# Design review: a nanobody against a bacterial PemK-like protein

Target, a bacterial PemK-like protein: MKESGQVVLFRFPLTDLAEGKLRPALLINEAPGPYDDWLICMVSSQLHQQIEGFDELIEEGDSDFQKSGLKKTSVVRISRLAVVEGDVLEGRIGRINSNRMQRTQRRLADWIGRSQSGAAESA

Starting nanobody, numbered sequentially along the chain: QLQLVESGGGLVQAGGSLRLSCTASGSIIEMGWFRQGPGKEREFVAVITIEEGETYYVDSVKGRFTISRDNAKNTLYLQMNSLKSEDTAVYYCAALRRLGGRSRTYWGKGTRVTVSS

In silico complex, binder last:
């Protein structure tokens, strides 16, 4: 059963519609509606891709690292989102702890609710 | 031409072990094992990236199955230990191959594994 906070594998398509490698992804939330659709974001071992102050880092010493199924320090790329059918998710390799999931969801929600200019959000 | 040939399947008692192998040639980016049990959809089992050597496993096989590859022989292995009846399935080798700047997953014909109690 799919749940928020699970780490799964997903084959992100390349720009030419060719198949990419299976990469870790984080299940964020089930999409509204009658379908088995899920909002996910990319999890990447390429640490230079981290947006500091925004992305979530899962380090080898963290309490949820082993249960996440990840093999090395990784970045939850919170802005690299997709909505996908559950059938294209290849399988659960682990999960993150609830504190990390809550931080991730909060940062996503804050970003999505932000106006185009921070000084203009009062309009 | 890319040909994926699985071998090593068979009948084994619960608690036993089997080693599956799969030979693939060409510009291989990633290889993996998938399985389809009776009356079930195909499911992911394990994957290894060729250049980086990164491995991932579905939760249900962690600690029991080990994926590895011999690059000199272009051979992928799946060592399956502590087998359970729920591991009974046809096991498929899959390879992500890059050709001409494009990549595509190729599938083997499968090898049957039956775990008896």
């Amino acid at each position: 059963m799919k749940e928020s906070g699970q780490v799964v594998l997903f084959r992100f398509p390349l720009t030419d519609l060719a198949e990419g490698k299976l990469r870790p992804a984080l299940l964020i939330n089930e999409a509204p509606g009658p379908y088995d659709d899920w909002l996910i974001c990319m999890v990447s071992s390429q640490l230079h891709q981290q947006i500091e102050g925004f992305d979530e880092l899962i380090e080898e010493g963290d309490s949820d690292f082993q249960k996440s199924g990840l093999k090395k320090t990784s970045v939850v790329r919170i802005s690299r989102l997709a909505v996908v059918e559950g059938d294209v998710l290849e399988g659960r390799i682990g999960r993150i702890n609830s504190n990390r999931m809550q931080r991730t969801q909060r940062r996503l929600a804050d970003w999505i609710g932000r106006s185009q200019s921070g000084a203009a959000e009062s309009a | 031409q890319l040909q994926l040939v699985e071998s090593g399947g068979g009948l084994v008692q619960a608690g036993g072990s089997l080693r599956l192998s799969c030979t693939a040639s060409g510009s291989i980016i990633e290889m993996g094992w998938f399985r389809q049990g009776p009356g079930k959809e195909r499911e992911f089992v394990a994957v290894i990236t060729i250049e980086e050597g990164e491995t991932y496993y579905v939760d249900s096989v962690k600690g029991r199955f080990t994926i590895s590859r011999d690059n000199a022989k272009n051979t992928l292995y799946l060592q399956m230990n502590s087998l359970k009846s729920e591991d009974t399935a046809v096991y498929y080798c899959a390879a992500l191959r890059r050709l001409g700047g494009r990549s595509r997953t190729y599938w083997g014909k499968g090898t049957r594994v039956t775990v008896s109690s």

All structures and binding outcomes here were predicted from models of the interface, and none was measured.

## 1. E54D+Y56N

I'd call E54D+Y56N a heavy loser for predicted binding against the starting design, which stayed the baseline. Binder Glu54 had hydrogen-bonded to target Ser45 and formed a salt bridge with Lys72, while binder Tyr56 lay against target Leu9, Pro24, Leu70 and Ile93. The variant could not be placed reliably. A shorter acid and a small polar replacement for the ring could each have been responsible.

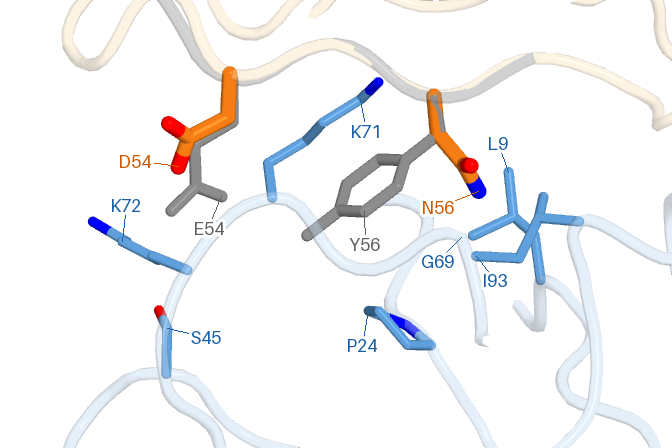
Y56N+E54D laid onto the baseline pose, with old side chains gray, new ones orange, and target residues including Leu9, Ser45, Lys72 and Ile93 blue. In every panel, a dashed line is a polar contact in that particular model; the text follows the consensus of the predictions, so the two can differ.

## 2. E51K+T55D+S103T+R104Y

The E51K+T55D+S103T+R104Y variant was predicted to bind less avidly than the baseline and was dropped. Binder Ser103 had hydrogen-bonded to the backbone of target Glu19, which Thr103 only grazed. Binder Asp55 gained a salt bridge with target Lys71, while Lys51 and Tyr104 found no steady partner. The lost hydrogen bonds, with some lost packing elsewhere, may have outweighed the new charge pair.

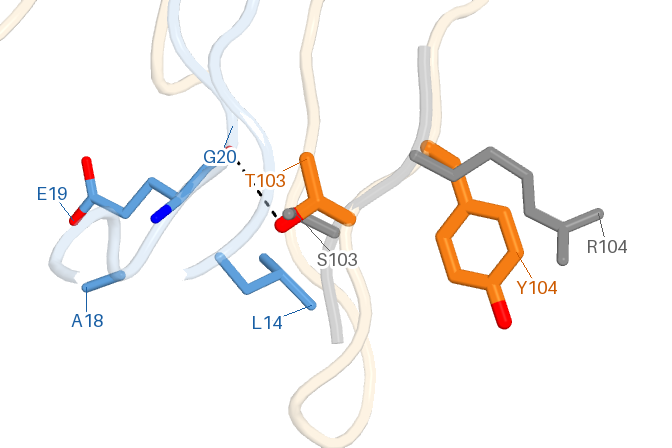
S103T+R104Y beside target Leu14, Ala18, Glu19 and Gly20.

## 3. T55E+L96A+G101H+R102H

The T55E+L96A+G101H+R102H mutations sharply reduced predicted affinity and were not kept. Binder Leu96 had rested against target Glu19, Gly20 and Lys21, whereas the other mutated positions made only glancing contact. Trimming leucine to alanine plausibly removed useful packing, but no dependable complex emerged and no mutation was isolated.

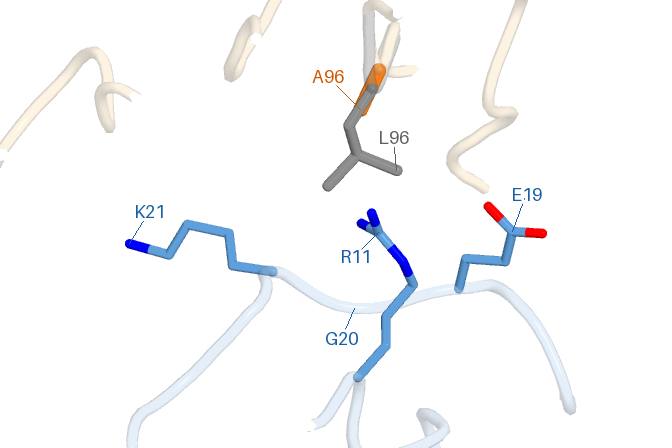
L96A laid onto the baseline pose, near target Arg11, Glu19, Gly20 and Lys21.

## 4. T49K+T105Q

I'd call T49K+T105Q a loser for predicted binding, so the baseline stood. Binder Gln105 traded threonine's hydrogen bonds with target Glu19 for a hydrogen bond to Arg11. Binder Lys49 reached the backbone of target Leu22, where threonine had only brushed Lys21. Adding positive charge near that target lysine may have been unfavorable, though the cost could have arisen at either position.

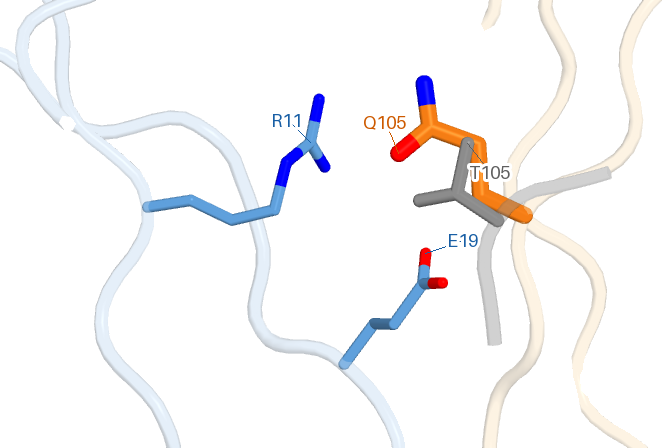
T105Q with target Arg11 and Glu19.

## 5. T49L+T55E

The T49L+T55E variant was expected to bind more avidly and became the baseline. Binder Glu55 turned a marginal contact with target Lys71 into a salt bridge, while Leu49 only skimmed target Leu22. Nearby, binder Glu51 paired with target Lys21, Glu52 gained a backbone hydrogen bond to target Lys72, and Glu54 settled against target Lys71. A better match between this acidic stretch and the target's lysines probably helped.

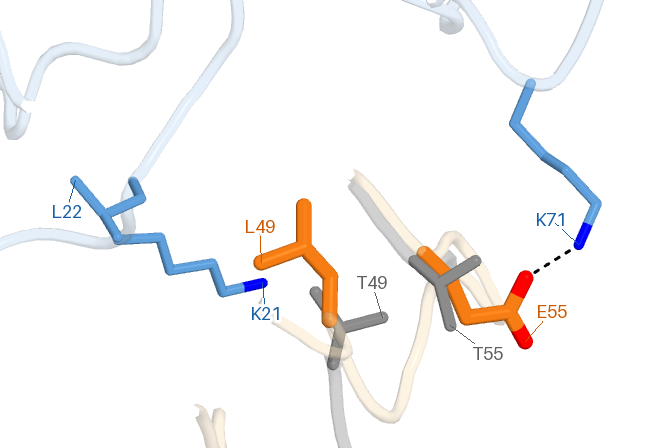
T49L+T55E with target Lys21, Leu22 and Lys71.

## 6. E30M+T105Y

The E30M+T105Y mutations greatly reduced predicted affinity and were discarded. Binder Glu30 had formed a salt bridge with target Arg11 and a hydrogen bond to the Leu22 backbone, and binder Thr105 had bonded to target Glu19. The variant had no trustworthy bound arrangement. Methionine could not supply the acid's charge, and tyrosine may also have been too bulky.

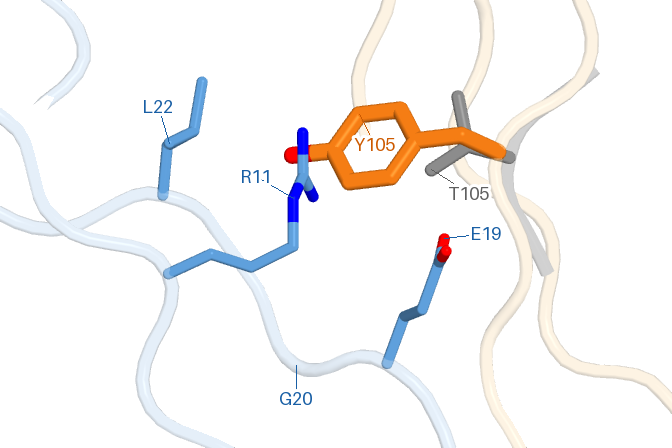
T105Y laid onto the baseline pose, near target Arg11, Glu19, Gly20 and Leu22.

## 7. E30W+E55Q

I'd call E30W+E55Q a loser by a wide margin for predicted binding, and it was set aside. Binder Trp30 still lay against target Leu22 but lost the hydrogen bond there and the salt bridge with Arg11. Binder Gln55 kept only a faint contact with target Lys71, and Glu52 lost its pairing with target Lys21. Neutral side chains appeared to be poor replacements for acids facing this basic surface.

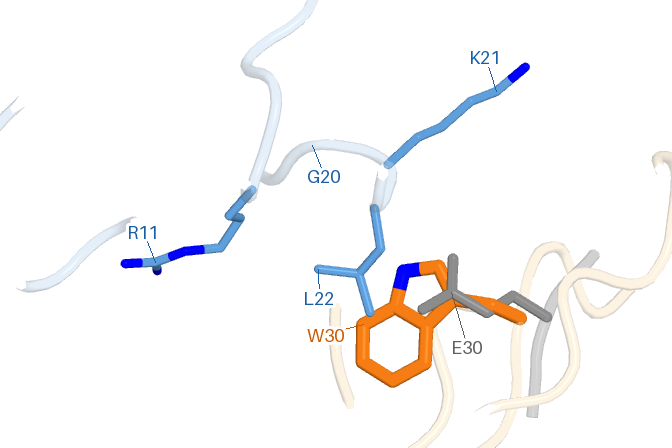
E30W among target Arg11, Gly20, Lys21 and Leu22.

## 8. I28A+G53D+R98K+G101V

The I28A+G53D+R98K+G101V variant was predicted to bind more avidly than the baseline, and all four mutations were carried forward. Binder Asp53 came just within reach of target Lys71, and binder Glu55 added packing against that lysine. Binder Ala28, Lys98 and Val101 had no steady target contact. Extra negative charge near the lysine may have helped, but the contacts did not clearly explain the gain.

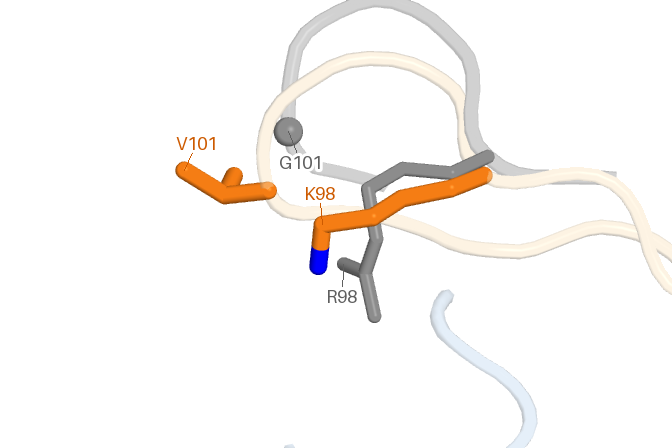
G101V+R98K, with no target residue close enough to be drawn.

## 9. E30Q+E52W+E55Y+R102M

The E30Q+E52W+E55Y+R102M mutations lowered predicted affinity steeply, leaving the baseline unchanged. Binder Gln30, Trp52 and Tyr55 kept some packing or backbone hydrogen bonding but lost the salt bridges to target Arg11, Lys21 and Lys71, respectively. Binder residue 102 shifted from target Ala18 to Leu17. Because these positions still touched the target, lost charge seemed the likeliest cause.

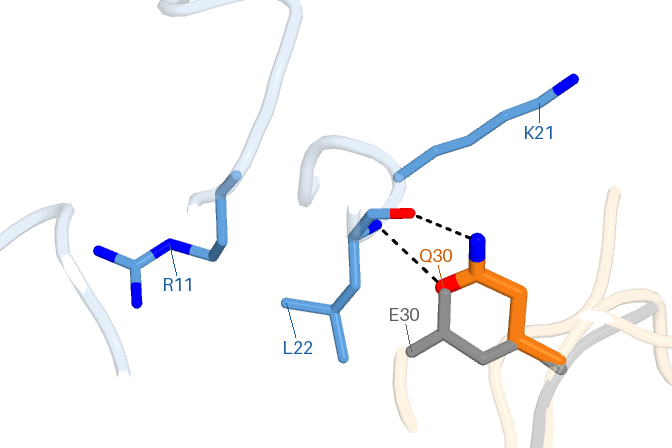
E30Q with target Arg11, Lys21 and Leu22.

## 10. L49Y+E55T+R97Q+V101G

I'd call L49Y+E55T+R97Q+V101G a heavy loser for modelled binding, and it was not adopted. Returning binder position 55 to threonine removed the salt bridge with target Lys71, and binder Glu52 and Glu54 lost hydrogen bonds to target Lys72 and Ser45. Gains, including a bond from binder Tyr49 to the target Leu22 backbone, apparently did not compensate. Binder positions 97 and 101 made little or no contact.

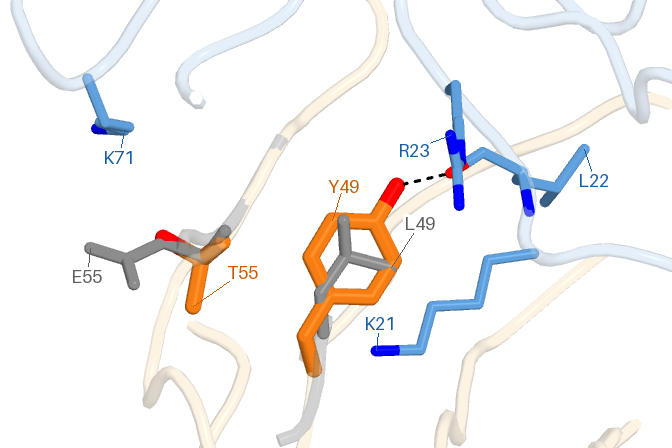
L49Y+E55T with target Lys21, Leu22, Arg23 and Lys71.

## 11. V47L+E52L+E54Q+R102Y

The V47L+E52L+E54Q+R102Y variant was expected to bind far less avidly than the baseline and was dropped. Binder Glu52 and Glu54 had paired with target Lys21 and Lys72, while binder Val47 and Arg102 had leaned on target Leu22 and Ala18. Neutralizing both acids was a plausible cause, although the variant's placement was too uncertain to show new contacts.

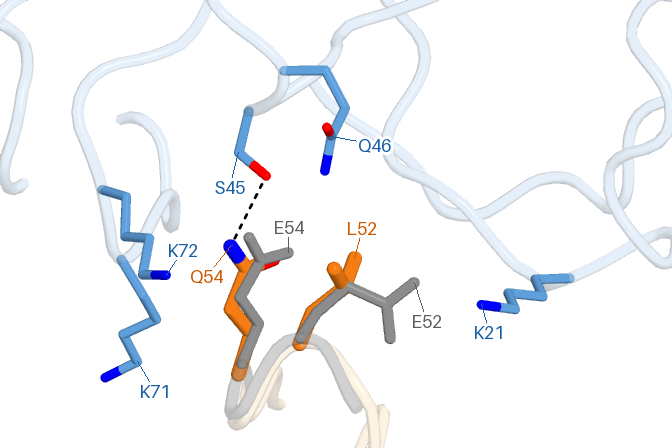
E52L+E54Q near target Lys21, Ser45, Lys71 and Lys72.

## 12. R102I+T105H

The R102I+T105H mutations were roughly neutral for predicted affinity, and the baseline was retained. Binder Thr105 had hydrogen-bonded to target Glu19, whereas His105 bonded to and lay against both Glu19 and Arg11. Binder Ile102 lost arginine's contact with target Ala18. The gain and loss may have cancelled, or both may have been small.

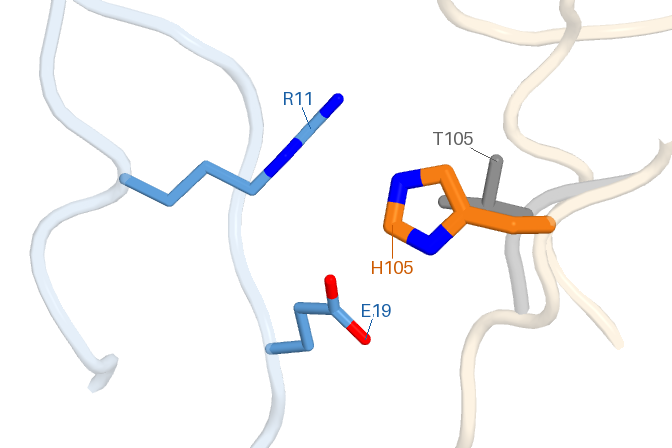
T105H with target Arg11 and Glu19.

## 13. E51G+T105E

I'd call E51G+T105E a winner for predicted binding, and it became the baseline. Binder Glu105 gave up the hydrogen bonds to target Glu19 for a salt bridge with Arg11, which binder Glu30 also engaged. Gly51 lost only a slight contact with target Lys21, while binder Ile29 gained a backbone hydrogen bond to that lysine and Leu49 closed against it. Both the new charge pair and glycine's flexibility could have contributed.

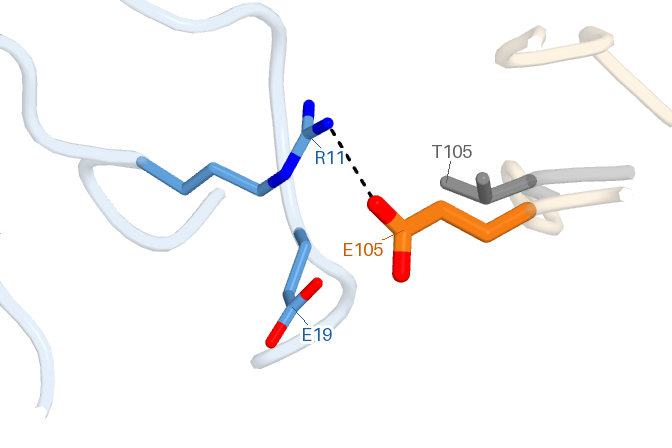
T105E with target Arg11 and Glu19.

## 14. I29T+Y56L

The I29T+Y56L variant was predicted to bind much less avidly than the baseline and was discarded. Binder Ile29 had held target Lys21, and binder Tyr56 had covered target Leu9, Pro24, Leu70 and Ile93. No reliable complex was found. Leucine, though hydrophobic, may have been too small to replace the ring, but the polar mutation at 29 confounded that reading.

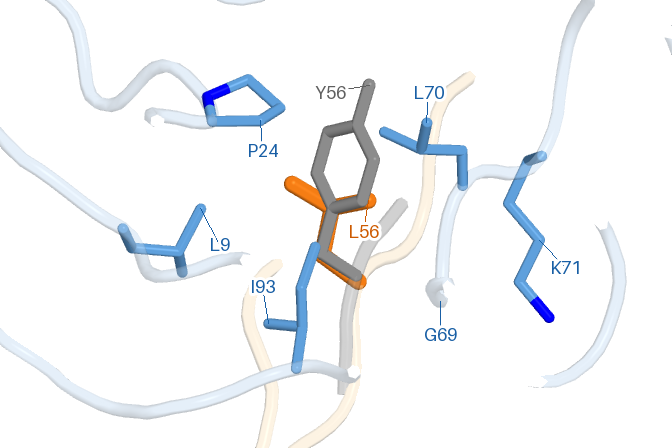
Y56L near target Leu9, Pro24, Leu70 and Ile93.

## 15. L96Q+K98D

The L96Q+K98D mutations strongly reduced predicted affinity and were not kept. Binder Leu96 had pressed against target Lys21, whereas Gln96 only grazed target Arg11 and Glu19. Binder Ile29 and Leu49 also let go of that lysine, although Leu99 moved against it. Binder position 98 had no steady contact either way, which suggested disturbed packing around target Lys21 as the cause.

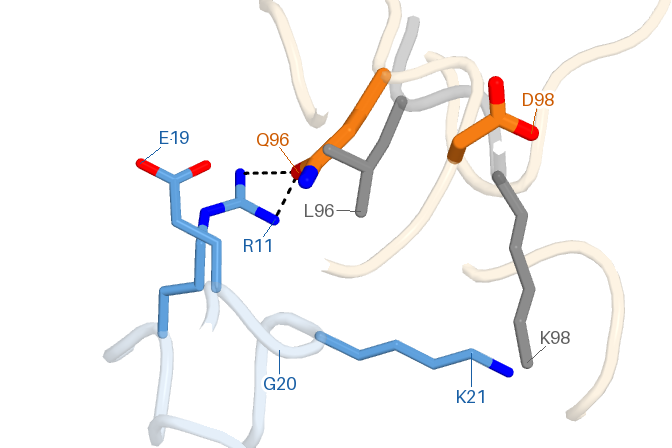
L96Q+K98D with target Arg11, Glu19, Gly20 and Lys21.

## 16. I50S+R102S

I'd call I50S+R102S a major loser for predicted binding, so the baseline stood. Binder Ser50 lost the backbone hydrogen bond that isoleucine had made to target Lys21, and binder Ile29 and Leu49 lost contacts there too. The baseline's salt bridge from binder Asp53 to target Lys71 also disappeared. Binder position 102 had no steady partner before or after, so isoleucine may have been bracing the loop around position 50.

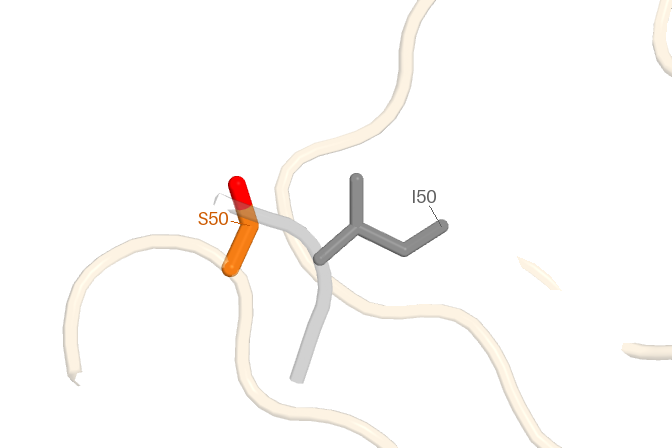
I50S, with no target residue close enough to be drawn.

## 17. E55T+E105L

The E55T+E105L variant was expected to bind far less avidly than the baseline and was set aside. Binder Thr55 scarcely reached target Lys71, and binder Leu105 lay against target Arg11 without a charge to pair with it. Backbone hydrogen bonds from binder Ile29 and Ile50 to target Lys21 were also lost. Nonpolar contact seemingly could not make up for the missing salt bridges.

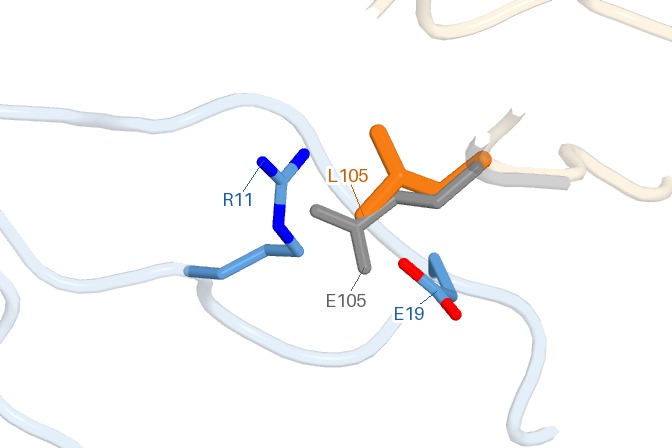
E105L with target Arg11 and Glu19.

## 18. I29W+E52D+E54Q+Y56I

The I29W+E52D+E54Q+Y56I mutations cut predicted affinity severely and were dropped. Binder Ile29 had contacted target Lys21, Glu52 had paired with target Lys21 and Arg23, Glu54 had engaged target Ser45 and Lys72, and Tyr56 had covered the hydrophobic patch. With size or charge altered at all these sites and no credible bound structure, the loss could not be assigned to one mutation.

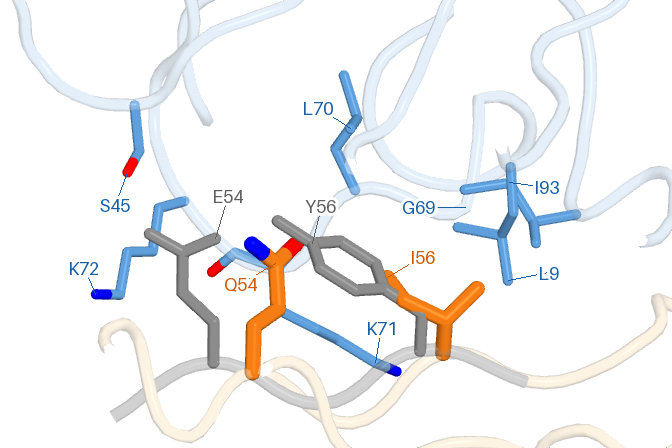
E54Q+Y56I near target Leu9, Ser45, Leu70, Lys72 and Ile93.

## 19. V101Y+E105D

I'd call V101Y+E105D a heavy loser for predicted binding, and the baseline was retained. Binder Asp105 kept the charge but lost the salt bridge with target Arg11, probably because it was one methylene shorter. Binder Asp53 also lost its pairing with target Lys71. Binder position 101 merely exchanged a light touch on target Leu14 for one on Asp16, though an indirect effect remained possible.

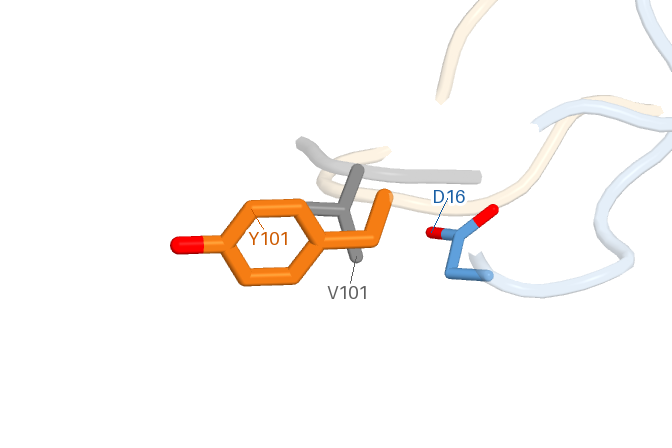
V101Y with target Asp16.

## The final design

Variant 13 was the best overall, with predicted binding far better than that of the starting design. It carried I28A+T49L+E51G+G53D+T55E+R98K+G101V+T105E, and its interface was modelled with confidence.

Final sequence: QLQLVESGGGLVQAGGSLRLSCTASGSAIEMGWFRQGPGKEREFVAVILIGEDEEYYVDSVKGRFTISRDNAKNTLYLQMNSLKSEDTAVYYCAALRKLGVRSREYWGKGTRVTVSS

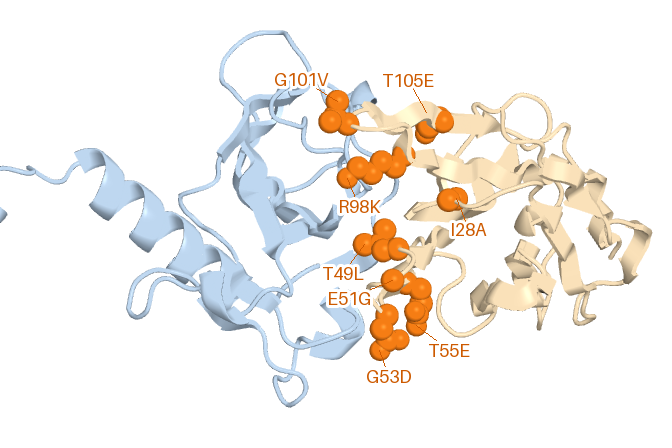
The final complex, with the target pale blue, the binder pale orange, and side chains that differ from the start as orange spheres.

## What this target wants from a binder

The predictions favored acids placed to reach the target's basic residues. Binder Glu30 and Glu105 paired with target Arg11, Glu52 with target Lys21 and Arg23, Asp53 and Glu55 with target Lys71, and Glu54 with target Lys72. Binder Asp59, which was never mutated, paired with target Arg92. Every improvement introduced one of these acids, although always alongside other mutations.

They also favored keeping two areas of nonpolar packing. The aromatic ring of binder Tyr56 covered target Leu9, Pro24, Leu70 and Ile93, with binder Phe44 also against Leu9. Aliphatic side chains at binder positions 29, 49 and 96 surrounded target Lys21, supported by backbone hydrogen bonds from Ile29 and Ile50.

The predictions went against variants that neutralized the paired acids, shortened binder Glu52, Glu54 or Glu105 to aspartate, removed the ring at 56, or put small or polar residues at 29, 50 or 96. Because no mutation was tried alone, these preferences remained inferences, best supported where several variants agreed, as at binder positions 30, 54, 55 and 56.